User: What surface does this nanobody cover on its target, the reductase subunit of a Streptomyces flavin-dependent monooxygenase?

Target sequence: MIVRVTGTDVVIEGGDDLTRLHVATALAPDAATQVLCRARVGRLADDGTVLLDLEALRVRASEWDVPDGWGARWQAMIDFAGRKGWLSADGRSVQAHVEWEG

Starting nanobody: QVQLQESGGGLVQAGGSLRLSCAASGSIVGRSTTGWYRQAPGKQRELVAAIFYPGRIKYANSVKGRFTISRDNAANTVYLQMNSLKPEDTAVYYCNVKLPLFGPETLNYWGQGTQVTVSS

In silico complex, binder last:
Amino acid sequence: MIVRVTGTDVVIEGGDDLTRLHVATALAPDAATQVLCRARVGRLADDGTVLLDLEALRVRASEWDVPDGWGARWQAMIDFAGRKGWLSADGRSVQAHVEWEG
Amino acid sequence: QVQLQESGGGLVQAGGSLRLSCAASGSIVGRSTTGWYRQAPGKQRELVAAIFYPGRIKYANSVKGRFTISRDNAANTVYLQMNSLKPEDTAVYYCNVKLPLFGPETLNYWGQGTQVTVSS
């Protein structure tokens, strides 16, 4: 899935593709951070990655029709991120890279 | 792990055309952000054109309307069609593939570059 940060909101693209997860934006870092924080989806980390709130993503990605078994694939994605060490210490957030399109 | 092989560069007169190709050794082009960059002598490398995964296209203002980026996912190849070439387009052109999978890092691959020289 792609977490698109627009000038005003956060939009999920490809919410059924759980083999990938990244942030995409044409905004500058300060503006993208403000939109992410206002939407309560995540924050920009010091290393230039984004820390994404997993429950916020799950709710937004499942607002649309999702295929049967999506929930199990979602959990498998989280389990994989955990094995890689990409989860926050409380397990509520995941690290993702940013595609800067601007 | 992934190798990029660029071709199609050369010498061309102003107003002419060239088509650059970038063949990837793995089946990654359709799953990646792909792009062409160029570097003229004494200048920094600059973006010419990109296809941001899954398909958004951006051009540098200096090449809009003259250059076209495309890809063939089955052939695992990225193209740059360069029309109405100008002496200012003279540079080494580099292919770039970024694989935006999952996690905090991207796999980022560069070709060796191909020279384009536009004579007046």

Advisor: It covers target strands bearing Leu21, His22 and Gln95, helical residues Met77 and Phe80, and loop residues such as Arg20, Trp86 and His97. Every structure and binding effect here is computed, with nothing measured. Mutations are always in the nanobody, numbered sequentially rather than by an antibody scheme.

User: The first round combines Arg31→Asp and Thr33→Tyr in CDR1. Arg31's backbone hydrogen-bonds to the target's similarly charged Arg20, and Thr33 hydrogen-bonds to its Glu99. What happens?

Advisor: Predicted affinity decreases sharply, and no reliable binding arrangement emerges. Aspartate might complement the arginine, but tyrosine may be too large for the threonine's place. Their effects cannot be separated, and the starting design remains the current lead.

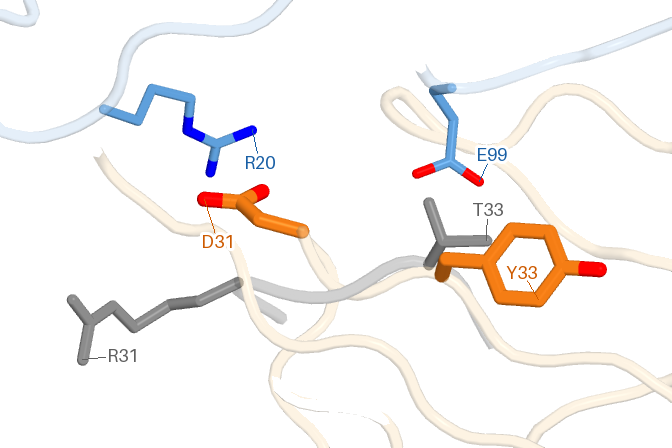
Arg31→Asp and Thr33→Tyr near target Arg20 and Glu99, with old side chains gray, new ones orange and target residues blue. Only one of the repeated predictions is pictured each time, with dashes for its possible hydrogen bonds; only those that persist from model to model count as bonds in the text.

User: What about Thr34→Val with Gly103→Ala? Thr34 makes no consistent target contact, while Gly103, in CDR3, hydrogen-bonds through its backbone to the target's His97.

Advisor: The modelled interaction gets stronger, and both mutations enter the current lead. Val34 still lacks a steady contact. Ala103 rests against the target's Trp86 and forms backbone hydrogen bonds with Leu21 and His97. Its methyl may fill a small gap, though Val34 could contribute indirectly.

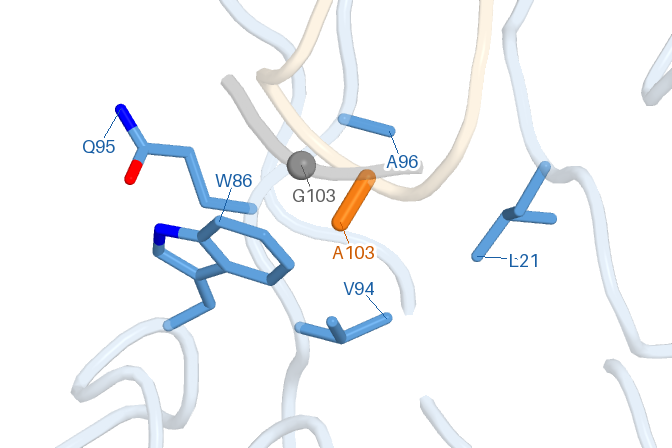
Gly103→Ala among target Leu21, Trp86 and Val94.

User: And Leu101→Phe with Phe102→Asn? Leu101 pairs backbones with the target's Leu21, and Phe102 nestles among target residues including Leu21, Met77, Phe80 and Trp86.

Advisor: Predicted affinity decreases steeply, leaving the placement uncertain. A small polar amide probably suits that hydrophobic pocket poorly, although either mutation could be responsible.

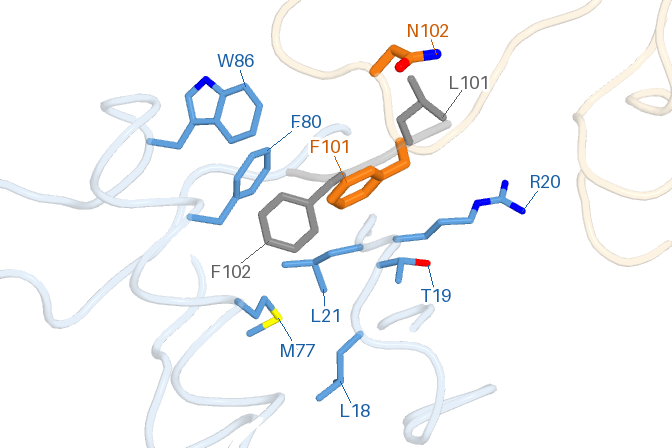
Phe102→Asn and Leu101→Phe, overlaid on the earlier design's pose, near target Leu21, Met77, Phe80 and Trp86.

User: How does Pro100→Trp fare? This CDR3 proline touches the target's His22 and Glu99, and its backbone hydrogen-bonds to Arg20.

Advisor: Predicted affinity increases, so Trp100 joins the current lead. It keeps those contacts, reaches the target's His97 and Val98, and hydrogen-bonds to Glu99. The broad indole probably helps by covering more surface while offering a hydrogen-bond donor.

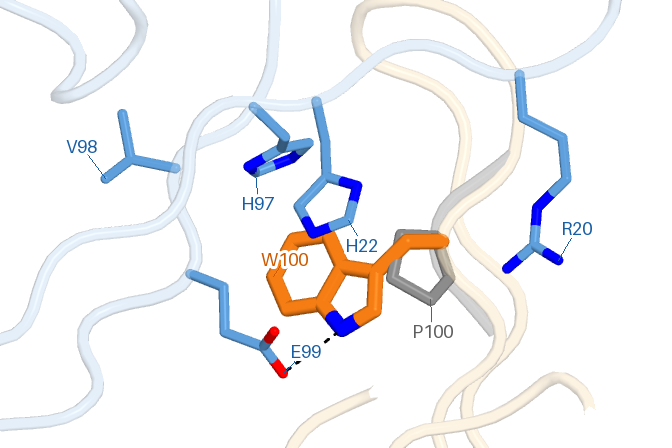
Pro100→Trp beside target His22, His97, Val98 and Glu99.

User: Next is Pro104→Leu, where the proline lies against the target's Trp86 and Gln95.

Advisor: This makes the modelled interaction stronger and is carried forward. Leucine also touches the target's Thr49, Ala96 and His97, with a backbone hydrogen bond to His97. It plausibly fills the site better, and unlike proline it has a backbone NH available.

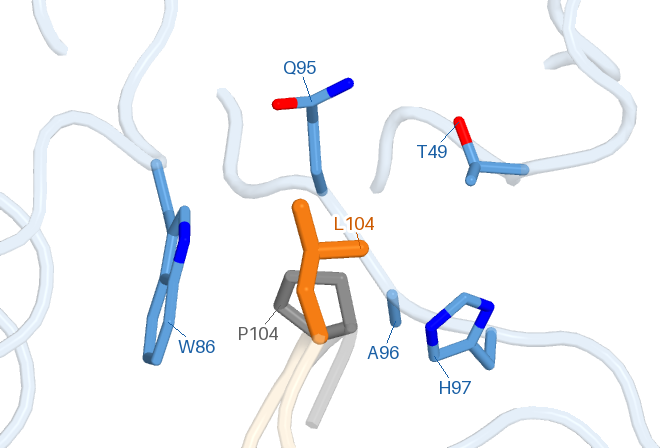
Pro104→Leu among target Thr49, Trp86, Gln95, Ala96 and His97.

User: What if Thr33→Arg accompanies Leu104→Gly? Thr33 bonds to the target's Glu99, and Leu104 holds the contacts just described.

Advisor: The modelled interaction gets much weaker, without a dependable pose. Glycine removes the side-chain packing and may loosen the loop, while arginine could crowd Glu99 despite its complementary charge.

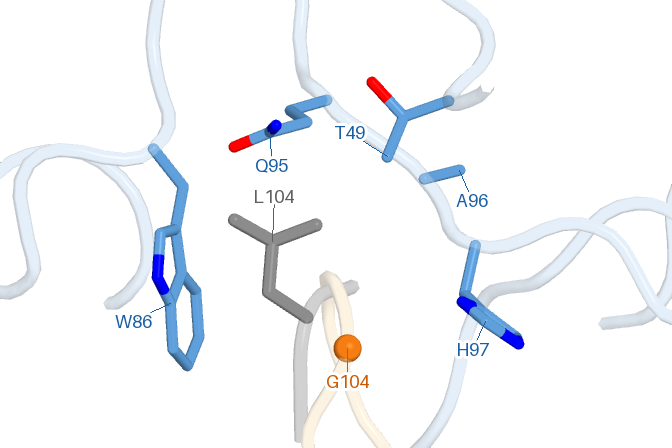
Leu104→Gly near target Thr49, Trp86 and His97.

User: What does Phe102→His do, replacing the ring among the target's Leu21, Met77, Phe80 and Trp86?

Advisor: It causes a large decrease in predicted affinity. Histidine hydrogen-bonds to the backbone of the target's Thr19 and still touches Phe80 and Trp86, but loses Arg20, Leu21, Met77 and Ala81. A polar bond apparently cannot repay the lost hydrophobic packing.

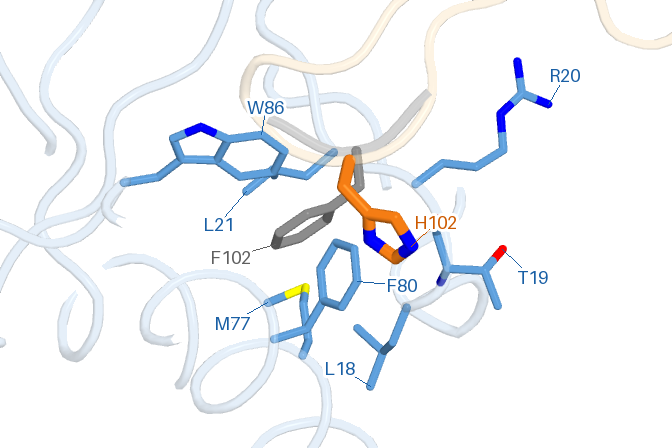
Phe102→His among target Thr19, Leu21, Met77, Phe80 and Trp86.

User: How about Tyr53→Phe with Leu104→Ser? Tyr53, in CDR2, touches the target's Ile2 and Arg20, and Leu104 spans the patch from Thr49 to Trp86 and His97.

Advisor: Together they make the modelled interaction far weaker. Phe53 keeps the same neighbours. Ser104 hydrogen-bonds to the target's Trp86 but retains packing only against His97. That points toward the serine, though the missing tyrosine hydroxyl may also matter.

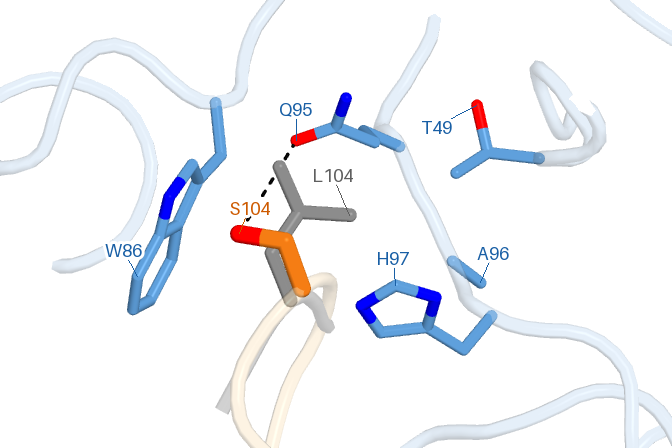
Leu104→Ser beside target Trp86, Gln95 and His97.

User: And Leu101→Phe alone, at the residue that pairs backbones with the target's Leu21?

Advisor: Predicted affinity decreases. The backbone bond survives and the ring gains no contact, so the contacts do not explain the loss.

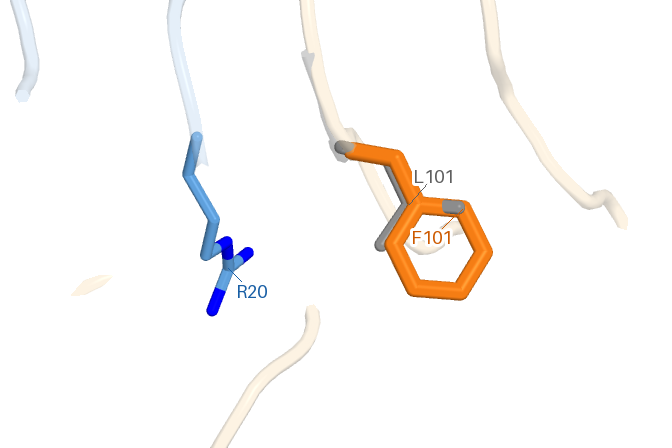
Leu101→Phe near target Arg20.

User: Another round pairs Phe52→Pro with Leu101→Lys. Phe52, in CDR2, lies against the target's Glu99 and Glu101, while Leu101 supplies that backbone bond.

Advisor: The modelled interaction gets markedly weaker, and the nanobody cannot be placed with confidence. Proline may distort CDR2, and lysine could bring positive charge near the target's Arg20, but neither effect is isolated.

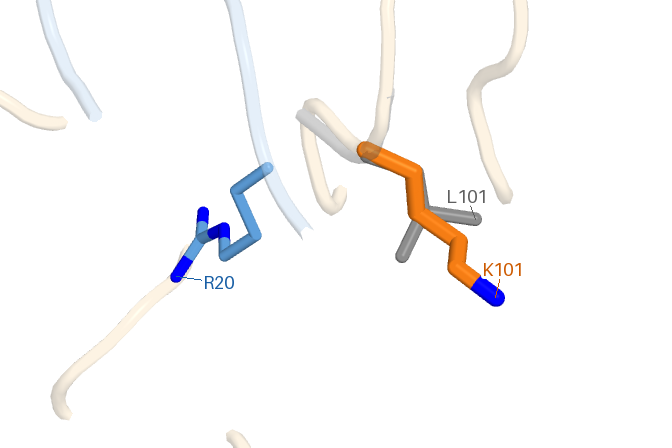
Leu101→Lys near target Arg20.

User: What about Pro54→Ile? This CDR2 proline only grazes the target's Ile2, Arg4 and Glu13.

Advisor: Predicted affinity decreases substantially. Isoleucine contacts the target's Ile2 and Glu101, but nearby packing shifts: the nanobody's Tyr53 trades packing on target Arg20 for a hydrogen bond, and Thr33 stops packing against target Glu99. Proline's rigidity may be what holds the loop in shape.

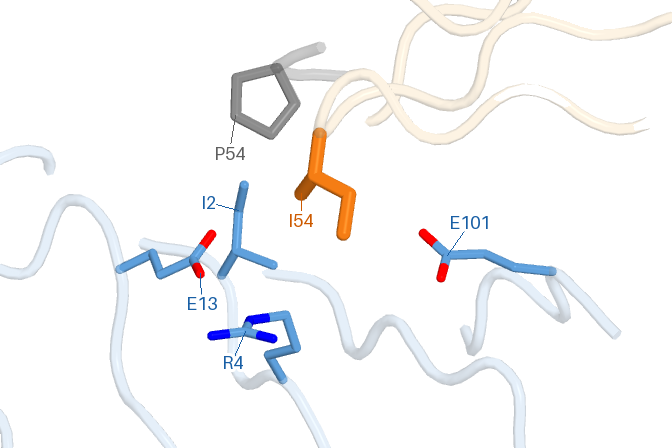
Pro54→Ile near target Ile2, Arg4, Glu13 and Glu101.

User: And Phe52→Lys, where the ring rests on the target's Glu99 and Glu101?

Advisor: The modelled interaction gets considerably weaker. Lysine touches both glutamates without forming a salt bridge, and the nanobody's Thr33 loses its packing against target Glu99. A flat ring seems to serve better here than a flexible opposite charge.

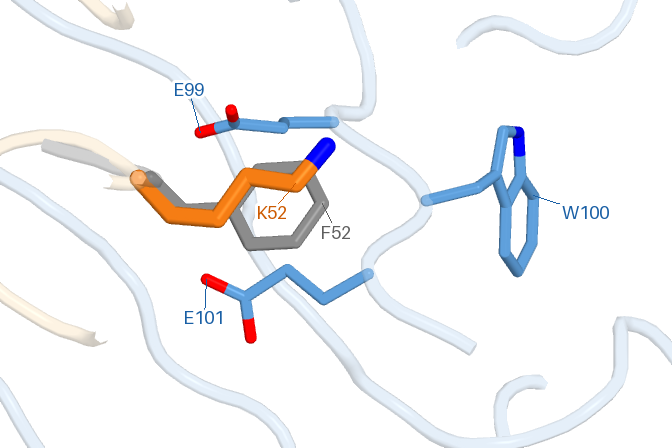
Phe52→Lys beside target Glu99, Trp100 and Glu101.

User: How does Ala103→Val do? Alanine touches the target's Trp86 and pairs backbones with Leu21 and His97.

Advisor: There is a steep decrease in predicted affinity. Valine keeps those contacts and reaches the target's Val94, but the nanobody's Thr106 loses target His97. The space probably accommodates a methyl more comfortably than a branched side chain.

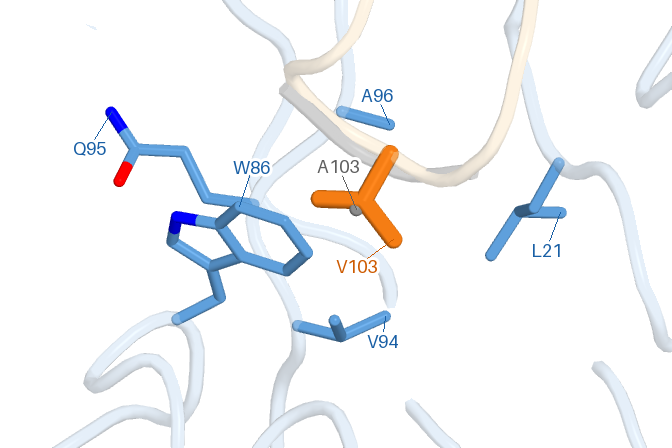
Ala103→Val among target Leu21, Trp86 and Val94.

User: What about Trp100→Pro, restoring the starting residue where tryptophan covers the target's His22, His97, Val98 and Glu99?

Advisor: The modelled interaction gets much weaker. Proline retains only the target's His22 and the backbone bond to Arg20, supporting the idea that the indole's reach and Glu99 hydrogen bond matter.

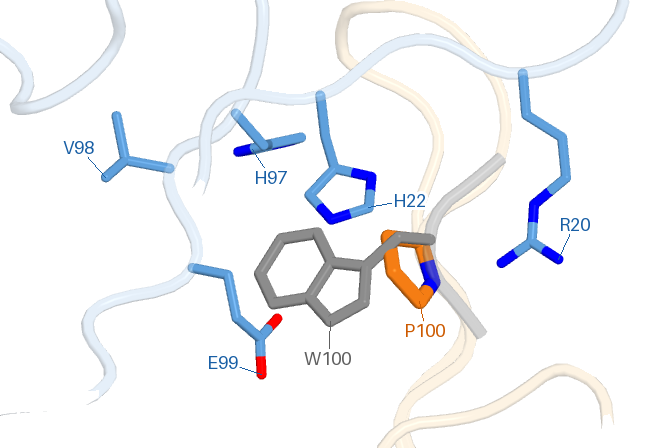
Trp100→Pro near target Arg20, His22, His97 and Glu99.

User: Then Phe102→Tyr with Glu105→Pro? Phe102 occupies the pocket by the target's Met77 and Phe80, and Glu105 leans on its Trp86.

Advisor: Predicted affinity decreases greatly, with no trustworthy pose. A buried hydroxyl could be costly, consistent with the other polar replacements at 102, but proline might also bend CDR3 unfavorably.

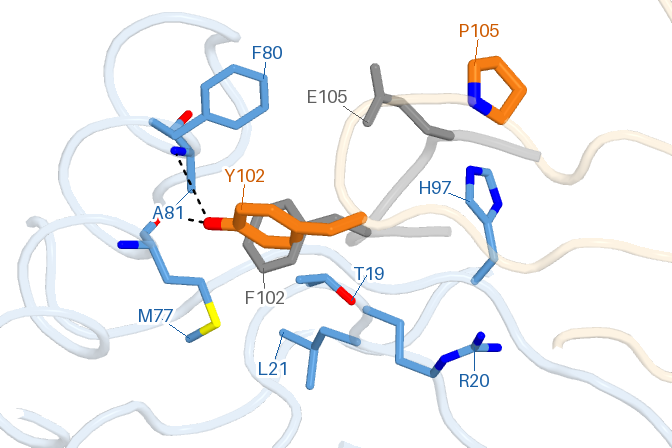
Phe102→Tyr and Glu105→Pro near target Leu21, Met77, Phe80 and His97.

User: What does Glu105→Ser do to that contact with the target's Trp86?

Advisor: Predicted affinity stays about the same, and the current lead keeps glutamate. Serine only brushes Trp86, suggesting that this contact and the negative charge contribute little.

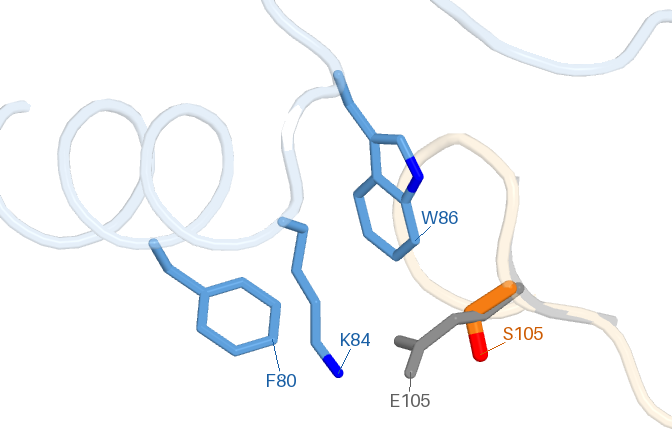
Glu105→Ser near target Phe80, Lys84 and Trp86.

User: And Leu104→Tyr, where leucine touches the target's Thr49, Trp86, Gln95, Ala96 and His97?

Advisor: The result is a far weaker modelled interaction. Tyrosine hydrogen-bonds to the target's Gln95 but loses Ala96, and the nanobody's Thr106 loses target His97. The rigid ring may fit less closely than leucine.

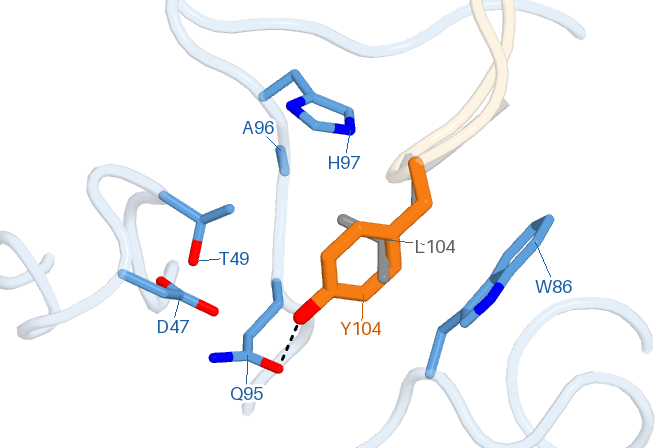
Leu104→Tyr among target Thr49, Trp86, Gln95 and Ala96.

User: What about Leu104→Phe against that same patch?

Advisor: Predicted affinity decreases heavily. Phenylalanine likewise misses the target's Ala96 and costs Thr106 its contact with target His97. Since both rings do this, their shape is a likelier problem than tyrosine's hydroxyl.

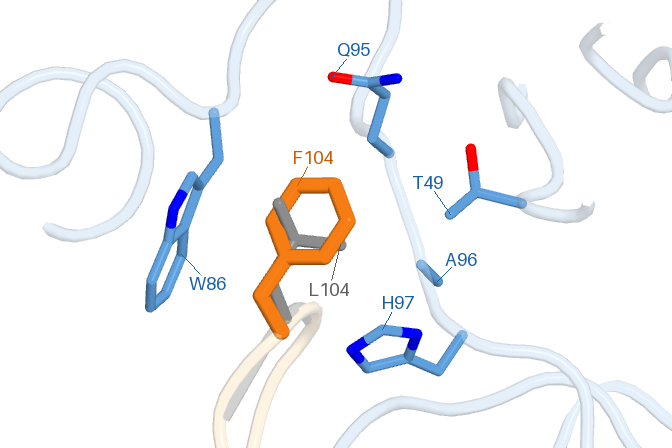
Leu104→Phe among target Thr49, Trp86, Ala96 and His97.

User: How about Arg31→Tyr with Leu101→Ile? The old residues make backbone hydrogen bonds to the target's Arg20 and Leu21, respectively.

Advisor: The modelled interaction gets a great deal weaker. Ile101 keeps its bond. Tyr31 touches the target's Met1, Ile2, Arg20 and His22 but loses the backbone bond, and the nanobody's Tyr53 stops packing on target Arg20. That rearrangement may outweigh removing the charge repulsion, though isoleucine could share the blame.

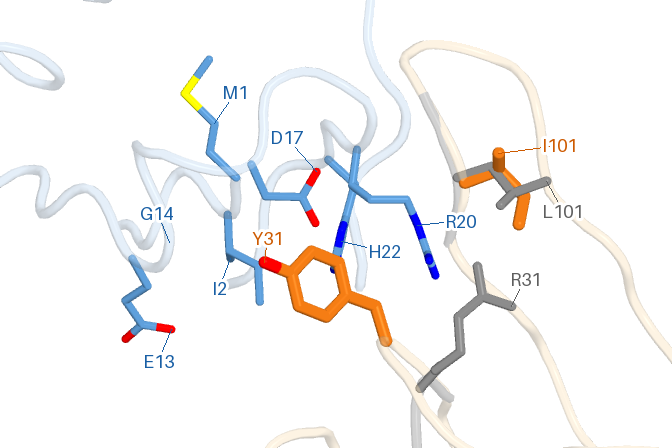
Arg31→Tyr and Leu101→Ile near target Met1, Ile2, Arg20 and His22.

User: Which design comes out best overall?

Advisor: It is the one carrying Thr34→Val, Pro100→Trp, Gly103→Ala and Pro104→Leu. Its interface is modelled with confidence, and its predicted affinity is far higher than the starting design's.

Final nanobody: QVQLQESGGGLVQAGGSLRLSCAASGSIVGRSTVGWYRQAPGKQRELVAAIFYPGRIKYANSVKGRFTISRDNAANTVYLQMNSLKPEDTAVYYCNVKLWLFALETLNYWGQGTQVTVSS

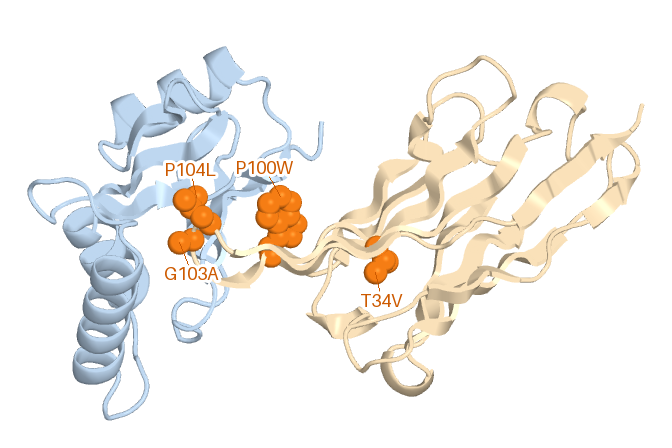
The final complex, with the target pale blue, the nanobody pale orange and side chains that differ from the start shown as orange spheres.

User: What does this target want from a binder?

Advisor: The predictions favor a closely fitted CDR3, hydrogen-bonded through its backbone to the target's Arg20, Leu21 and His97. They favor tryptophan at nanobody position 100, reaching target Glu99, and phenylalanine at 102, filling the hydrophobic pocket. Small alanine suits 103, and aliphatic leucine suits 104. Leucine remains the best-supported choice at 101, while 105 tolerates serine. In CDR2, the predictions favor an aromatic ring at 52 and proline at 54. Keeping Arg31, Thr33 and Tyr53 is a more tentative preference, since they change only alongside other mutations.

The predictions argue against polar groups at 102, branching at 103, aromatic rings at 104 and probably very small residues there too. They also caution against trading well-fitted packing for an extra hydrogen bond or a seemingly complementary charge.